# A nanobody against dynein light chain

Target, dynein light chain: MAEDLKVVIKSVDMGEEMQSEAIEVTTQAVKQSVQEKDMAAHIKREFDKKYQPTWHCIVGKSFGSYVTHETKHFIYFYIGNLAVLLFKSG

Starting nanobody, numbered sequentially rather than by an antibody scheme: QVQLAESGGGLVQAGGSLRLSCAASGRAENLIIMGWFRQAPGKERDFVAGILIRSGYTYYADSVKGRFTITRDNYKNTLYLQMDSLKPEDTAVYYCKGSSYRAGSGRIEDVWGQGTLVTVSS

The predicted pose of the binder on its target:
Amino acid sequence: MAEDLKVVIKSVDMGEEMQSEAIEVTTQAVKQSVQEKDMAAHIKREFDKKYQPTWHCIVGKSFGSYVTHETKHFIYFYIGNLAVLLFKSG
Amino acid sequence: QVQLAESGGGLVQAGGSLRLSCAASGRAENLIIMGWFRQAPGKERDFVAGILIRSGYTYYADSVKGRFTITRDNYKNTLYLQMDSLKPEDTAVYYCKGSSYRAGSGRIEDVWGQGTLVTVSS
């Protein structure tokens, strides 16, 4: 049982309520999914439902990224050994 | 700190229904996920159902889908598990679990209730 997960926010441009939702949805995704692709899909779909399309999500241990995002709709954080990039672009 | 207290367990006949409750106290505002797990004698503790606190999204183990319903009362900080169409295989100690995250703490922490026994007789 993974009792505790370390959470480190690396970069954020997002309101506090939305940040909390990102952490909540991601925590569930990590605890219930085996593959990083499935985690990303779940997180993206939940955010599209709650905060309107179009969200993008990347989950992995190591990746480079360079993205453009809507103001107040970007978070990049670690949960355990996984990096999570979540942003809205449209 | 968050404390969890289960209630509502008991003896019920197969095909019957039972509703479990889990009262959250202390810093319950830090809860982000709550759920139910169960442990049958000689078995490992298995996931049953969960709910995301902010969104209300619910998810279930395949073995209980369509029979069990997880809900939460925000006013009472109380989690419920409605168990319908109970089978002898559902006999177990049921545990409430919460995952909490406090801003600035840097970690997600799990907390467990004490458990409540459900016995389903044939």
């Amino acid at each position: 049982m993974a009792e505790d997960l370390k959470v480190v926010i690396k970069s954020v441009d997002m309101g506090e309520e939305m940040q909390s939702e990102a952490i909540e949805v991601t925590t569930q995704a990590v605890k219930q999914s085996v593959q990083e692709k499935d985690m990303a899909a779940h997180i993206k779909r939940e955010f599209d439902k709650k905060y309107q399309p179009t969200w993008h999500c990347i989950v992995g241990k190591s990746f480079g990224s360079y993205v453009t995002h809507e103001t107040k709709h970007f978070i990049y954080f670690y949960i355990g050994n996984l990096a999570v990039l979540l942003f809205k672009s449209g | 700190q968050v404390q969890l207290a289960e209630s509502g367990g008991g003896l019920v006949q197969a095909g019957g229904s039972l509703r479990l409750s889990c009262a959250a106290s202390g810093r319950a505002e830090n809860l982000i996920i709550m759920g139910w797990f169960r442990q049958a004698p000689g078995k490992e503790r298995d996931f049953v159902a969960g709910i995301l606190i902010r969104s209300g999204y619910t998810y279930y183990a395949d073995s209980v889908k369509g029979r069990f319903t997880i809900t939460r009362d925000n006013y009472k900080n109380t989690l419920y598990l409605q168990m319908d169409s109970l089978k002898p295989e559902d006999t177990a100690v049921y545990y409430c679990k919460g995952s909490s995250y406090r801003a600035g703490s840097g970690r997600i922490e799990d907390v467990w209730g004490q458990g409540t026994l459900v016995t389903v007789s044939s």

All structures and binding effects described here are computed predictions, and none has been tested by experiment.

## Round 1: L52N

Predicted affinity falls with L52N in the nanobody's CDR2. Leu52 rests against Glu24, Val25 and Gln28 on a target helix, whereas the asparagine variant cannot be placed on the target with confidence. Asparagine is similar in size but polar, so it probably makes a poor cover for the valine and the nonpolar stems of its neighbors. The starting design remains the parent sequence.

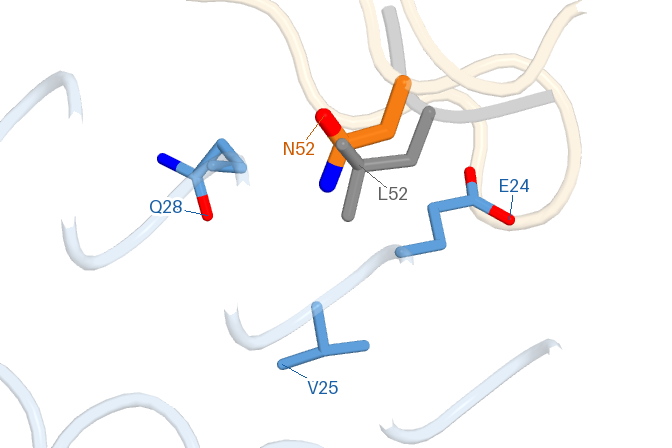
L52N beside target Glu24, Val25 and Gln28, with the old side chain in gray, the new one in orange and target residues in blue. The close-ups each come from a single predicted structure, whose polar contacts are dashed; the text goes by what most predictions agree on, which may be fewer bonds.

## Round 2: Y59H

The CDR2 substitution Y59H is predicted to weaken binding. Tyr59 lies against the target's Gln28 and Gln32, and with histidine there the model finds no reliable pose. A smaller, more polar ring may offer these glutamines too little packing surface. Tyrosine stays.

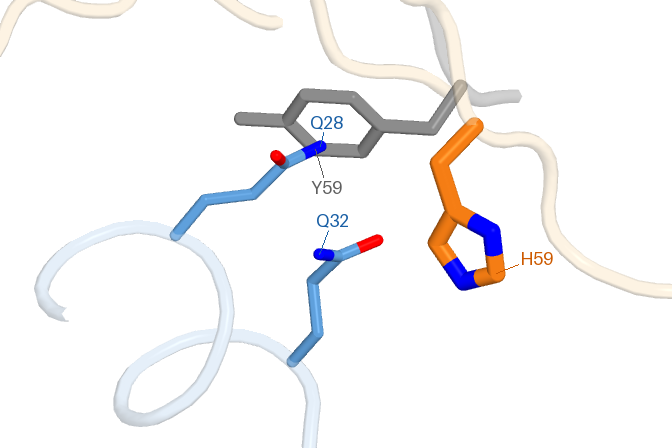
Y59H with target Gln28 and Gln32.

## Round 3: D110K

With D110K in CDR3, predicted affinity drops sharply. Asp110 touches the target's Glu3 and forms a salt bridge with its Lys31. The variant has no dependable pose, but charge reversal offers a likely explanation: lysine would replace attraction to Lys31 with repulsion, where the binder's Lys97 already brings positive charge close. The substitution is discarded.

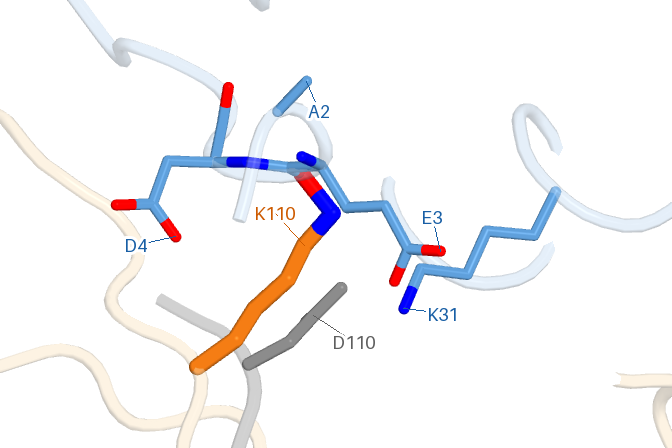
D110K among target Ala2, Glu3, Asp4 and Lys31.

## Round 4: I108H

I108H, also in CDR3, is predicted to diminish binding greatly. Ile108 makes a backbone hydrogen bond with target Leu5, while its side chain nestles among Leu5, Val7, Thr27 and Ile79. A flat, polar imidazole probably fits this largely nonpolar site badly, and the variant's placement becomes uncertain. The parent sequence keeps isoleucine.

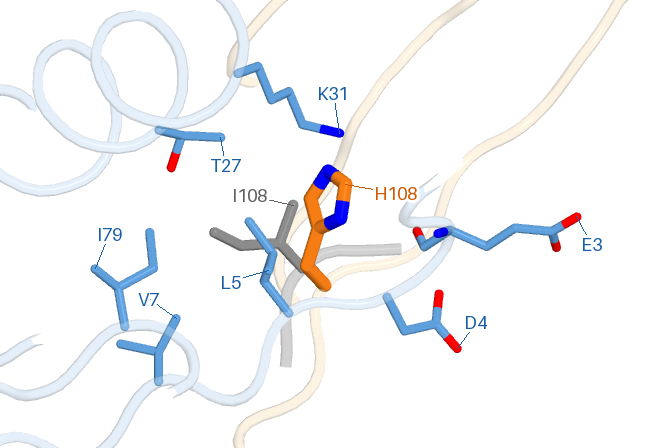
The I108H variant laid onto the earlier design's pose, near target Leu5, Val7, Thr27 and Ile79.

## Round 5: I33V

Predicted affinity decreases with I33V in CDR1. Ile33 contacts Thr27 and Gln28 on the target helix, while the valine variant yields no convincing complex. Valine is only a methylene group smaller, so the lost reach may matter, though the contacts cannot establish that. The substitution is not retained.

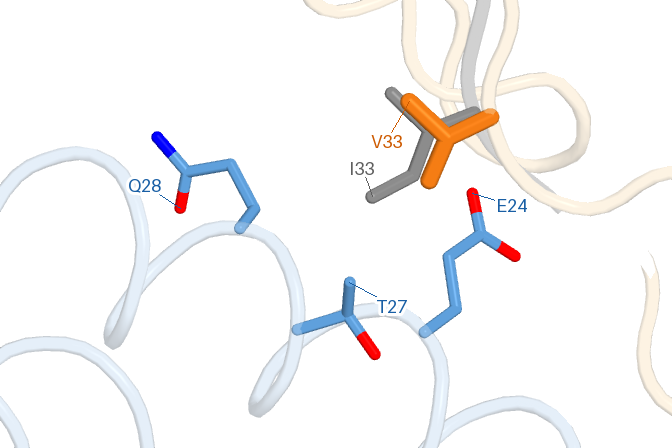
I33V facing target Glu24, Thr27 and Gln28.

## Round 6: L52F and R54K

Together, the CDR2 substitutions L52F and R54K are predicted to weaken binding. Leu52 covers target Glu24, Val25 and Gln28, and Arg54 runs along Ser20, Glu21 and Glu24, with a backbone hydrogen bond to Glu24. No trustworthy pose emerges for the pair. Phenylalanine might crowd the helix, and lysine keeps the charge but lacks arginine's broad guanidinium group. Either could be responsible, and both are dropped.

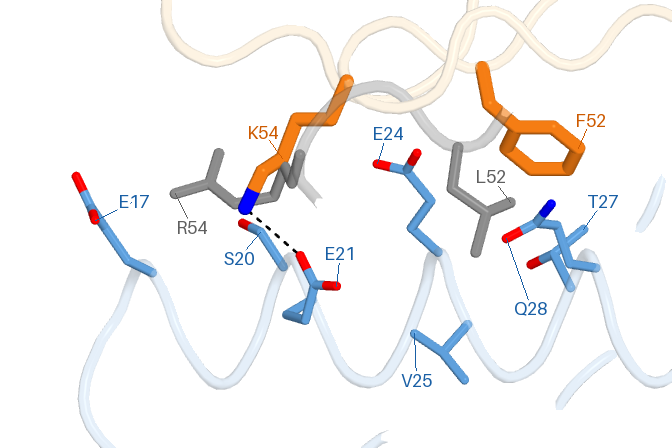
L52F and R54K along target Ser20, Glu21, Glu24, Val25 and Gln28.

## Round 7: A103P

Predicted affinity rises with A103P in CDR3. Neither alanine nor proline holds a consistent contact with the target at this stage, so contacts do not explain the gain. Proline restricts backbone rotation and may favor a loop shape suited to binding. This variant becomes the parent sequence.

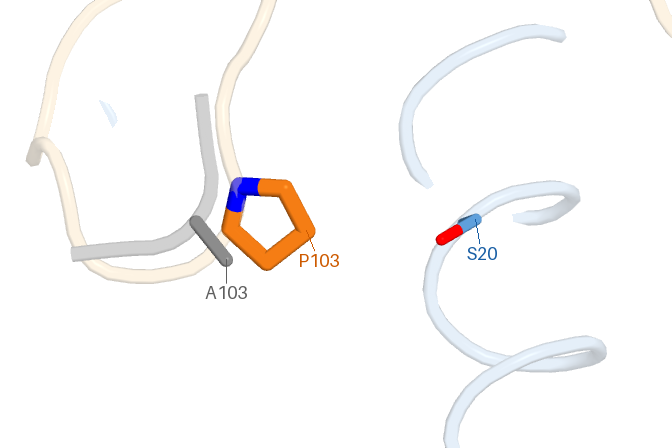
A103P shown with target Ser20.

## Round 8: I33E

I33E in CDR1 is predicted to boost binding. Where isoleucine lay against target Thr27 and Gln28, glutamate forms a salt bridge with Lys31, packs against Met1 and hydrogen-bonds to the Met1 backbone.

The whole pose shifts as well. The binder's framework residue Phe47 leaves Gln32 for Met1 and Ala2, and its Arg54 gains a salt bridge with Glu21. Meanwhile, binder Ile32 loses contact with Thr27, and Ile53 loses its backbone hydrogen bond to Glu24. Unlike valine, glutamate can reach polar partners and complement their charge, although the benefit may belong to the rearranged interface as a whole. Glu33 joins Pro103 in the parent sequence.

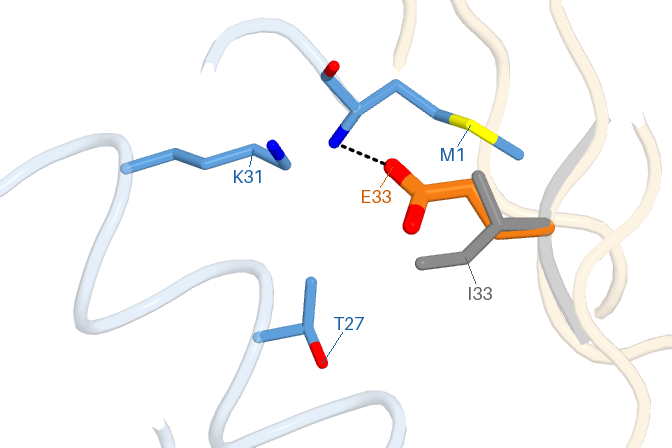
I33E with target Met1, Thr27 and Lys31, the old binder laid onto the new pose.

## Round 9: I53L

I53L in CDR2 leaves predicted affinity essentially unchanged. Both isomers only graze target Glu24, so their different branching probably has little to act on. The binder's neighboring Arg54 picks up contact with Ser20 without evident benefit, and Ile53 stays.

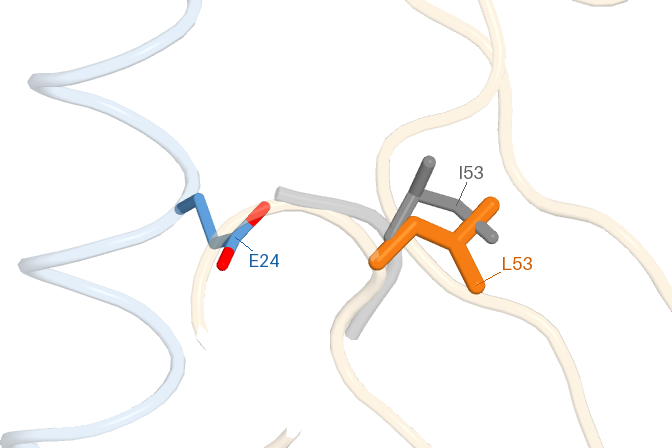
I53L next to target Glu24.

## Round 10: S99H

Predicted binding holds steady with S99H in CDR3. Serine scarcely reaches target Met1, whereas the larger histidine packs against it. The added contact may be offset by the cost of partly burying a polar ring. The parent sequence keeps serine.

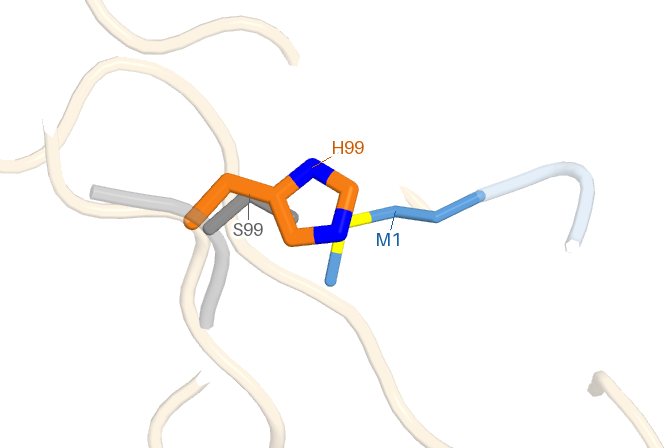
S99H next to target Met1.

## Round 11: Y59F

The CDR2 substitution Y59F makes little difference to predicted affinity. In the current pose, Tyr59 packs against target Met1 and Lys31 and hydrogen-bonds to both Lys31 and the Met1 backbone. Phenylalanine retains only the Lys31 packing, and binder Phe47 also loses touch with Met1. The hydroxyl's bonds therefore seem dispensable. Together with the histidine result, this suggests that the six-membered ring matters more, though histidine was tried before the pose shifted. Tyr59 is kept.

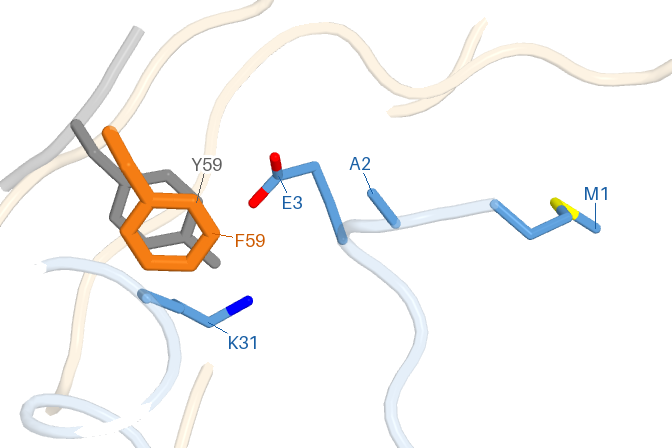
Y59F with target Met1, Ala2, Glu3 and Lys31.

## Round 12: Y57W

Predicted affinity increases with Y57W in CDR2. Tyr57 now lies over target Gln28 and Gln32, and tryptophan extends that coverage to Lys31. The broad indole plausibly suits a surface of long polar side chains, whose methylene groups can pack against a ring while their tips stay hydrated. The gain comes even though binder Glu33 loses its salt bridge to Lys31. Trp57 is carried forward.

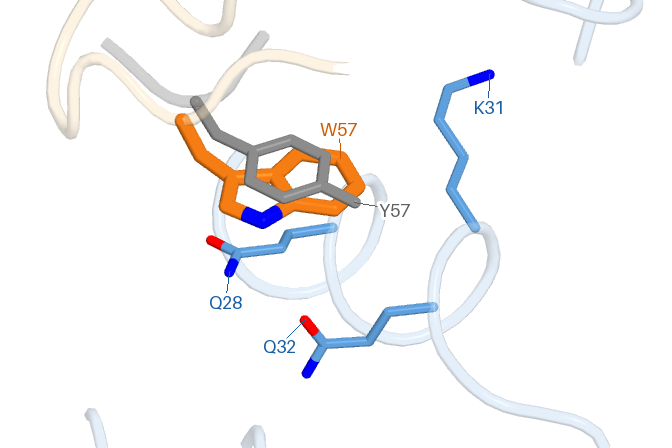
Y57W against target Gln28, Lys31 and Gln32.

## Round 13: R107F

R107F in CDR3 is predicted to have little effect on binding. Arg107 sits near the like-charged Lys6 of the target, and phenylalanine removes that pairing but merely brushes Val7. Water may already screen the repulsion, and the ring finds little to pack against. Arginine remains.

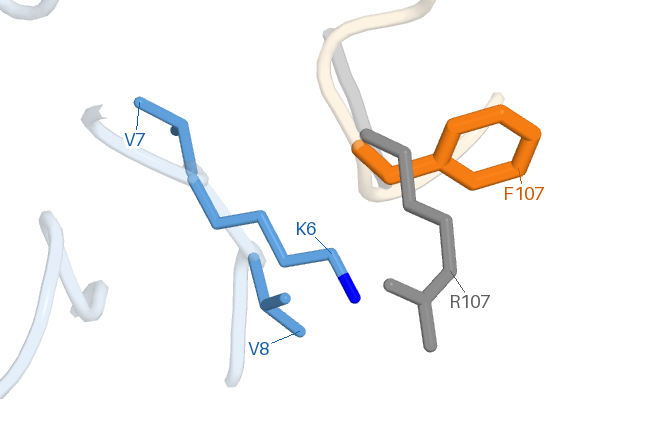
R107F near target Lys6, Val7 and Val8.

## Round 14: G106N

With G106N in CDR3, predicted affinity stays level. Gly106, which paired with target Val7 in the starting design, now makes a backbone-to-backbone hydrogen bond with Ile9 on the same strand. Asparagine preserves that bond and adds no contact, as is reasonable for an interaction made by the main chain. The parent sequence is unchanged.

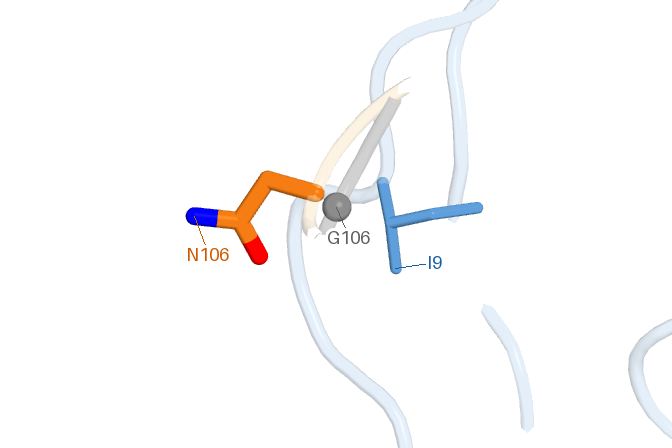
G106N alongside target Ile9.

## Round 15: I53N

I53N in CDR2 neither strengthens nor weakens predicted binding appreciably. Asparagine, like isoleucine and leucine, only skims target Glu24. Around it, binder Glu33 regains its salt bridge with Lys31, and Arg54 forms one with Glu24 while moving away from the like-charged Lys50. Binder Ser55, however, loses a hydrogen bond to Glu24. These exchanges may cancel or may each be small, and the substitution is not adopted.

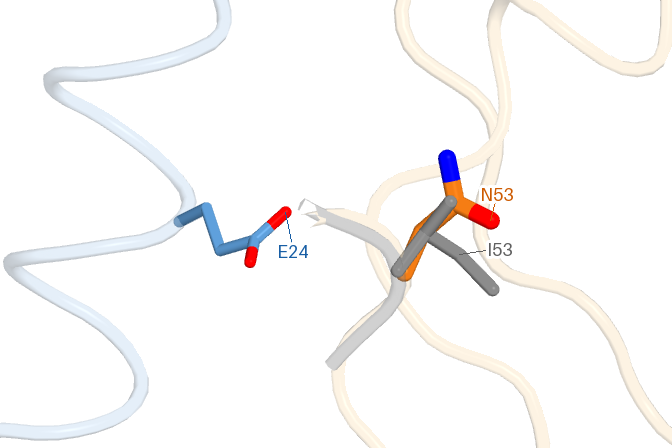
I53N next to target Glu24.

## Round 16: M34S and I108T

Combining M34S in CDR1 with I108T in CDR3 is predicted to strengthen binding. Position 34 has only marginal contact with target Met1, as either methionine or serine. Ile108, by now packed against Val7 and Ile23, gives way to a threonine that keeps the Val7 packing and hydrogen-bonds to the Val7 backbone through both its main chain and its side chain. The salt bridge from binder Glu33 to Lys31 also returns.

Threonine is β-branched like isoleucine, and its hydroxyl can engage a strand edge, which may make it a better fit than the bulkier histidine tried in the earlier pose. Neither substitution is tested alone, however, so the gain belongs to the pair. Both enter the parent sequence.

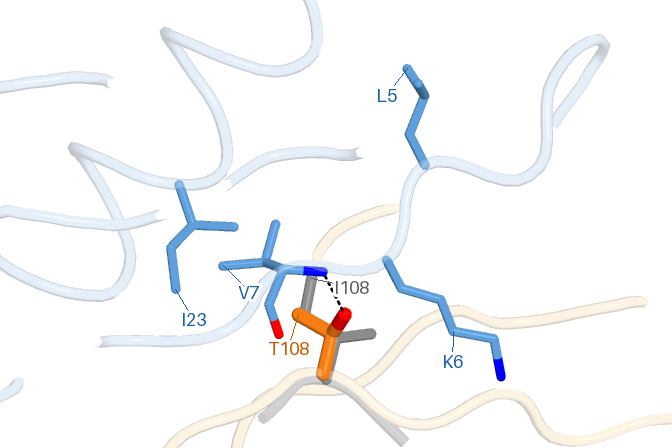
I108T with target Leu5, Lys6, Val7 and Ile23.

## Round 17: G106L

Predicted affinity barely moves with G106L in CDR3. Leucine keeps the backbone hydrogen bond to target Ile9 and adds packing against that residue. Since glycine, asparagine and leucine all fare alike, the main chain appears to do the work here. Gly106 is retained.

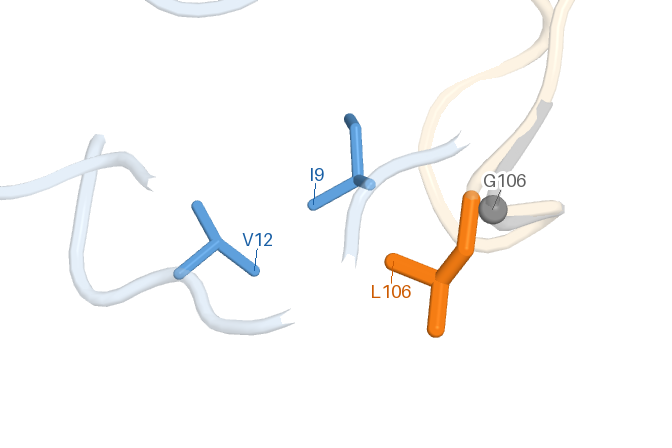
G106L near target Ile9 and Val12.

## The resulting design

The best design carries I33E, M34S, Y57W, A103P and I108T. Its predicted affinity is far higher than that of the starting nanobody, and its interface is modeled with confidence.

Final sequence: QVQLAESGGGLVQAGGSLRLSCAASGRAENLIESGWFRQAPGKERDFVAGILIRSGWTYYADSVKGRFTITRDNYKNTLYLQMDSLKPEDTAVYYCKGSSYRPGSGRTEDVWGQGTLVTVSS

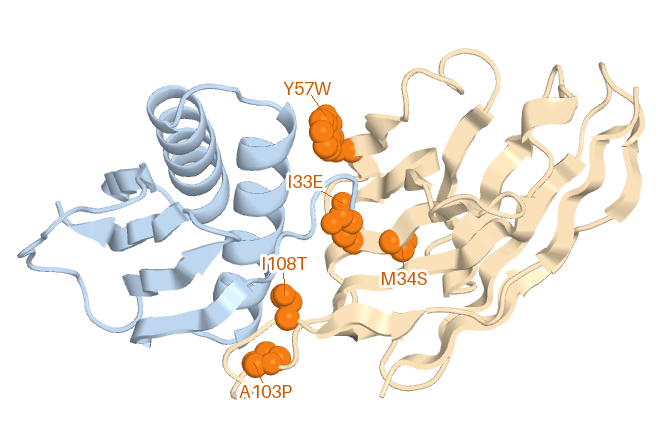
The whole final complex, with the target in pale blue, the binder in pale orange and side chains that differ from the start as orange spheres.

## What this target wants from a binder

The predictions favor a binder that covers the target helix from Glu16 to Gln32 while engaging the strand at Val7 and Ile9 and the N-terminal Met1.

Along the helix, they favor nonpolar and aromatic surfaces: leucine at binder position 52 against Glu24, Thr27 and Gln28, tryptophan at 57 across Gln28, Lys31 and Gln32, and tyrosine or phenylalanine at 59 against Lys31. Binder Ile32 and Tyr101, never varied, add packing around Ile23. The charges are complementary, with binder Arg54 meeting Glu17 and Glu21, and Glu33 meeting Lys31, although the latter salt bridge does not track predicted affinity on its own. Glu33 also gathers around target Met1 with the binder's Phe37, Phe47 and Lys97.

At the strand, the models favor backbone pairing from CDR3 positions 106 and 108, with a compact, branched residue at 108. Threonine is favored there in combination with Ser34. Proline is preferred at 103, where it contacts Glu16 in the final model. Binder positions 53, 99, 106 and 107 tolerate the replacements tried, and extra contact alone brings no predicted gain at 99 or 106.

The predictions argue most strongly against lysine at 110 and histidine at 108. They also disfavor asparagine at 52, histidine at 59, valine at 33, and Phe52 combined with Lys54. All of these were tried on the starting design, so they may behave differently in the shifted pose.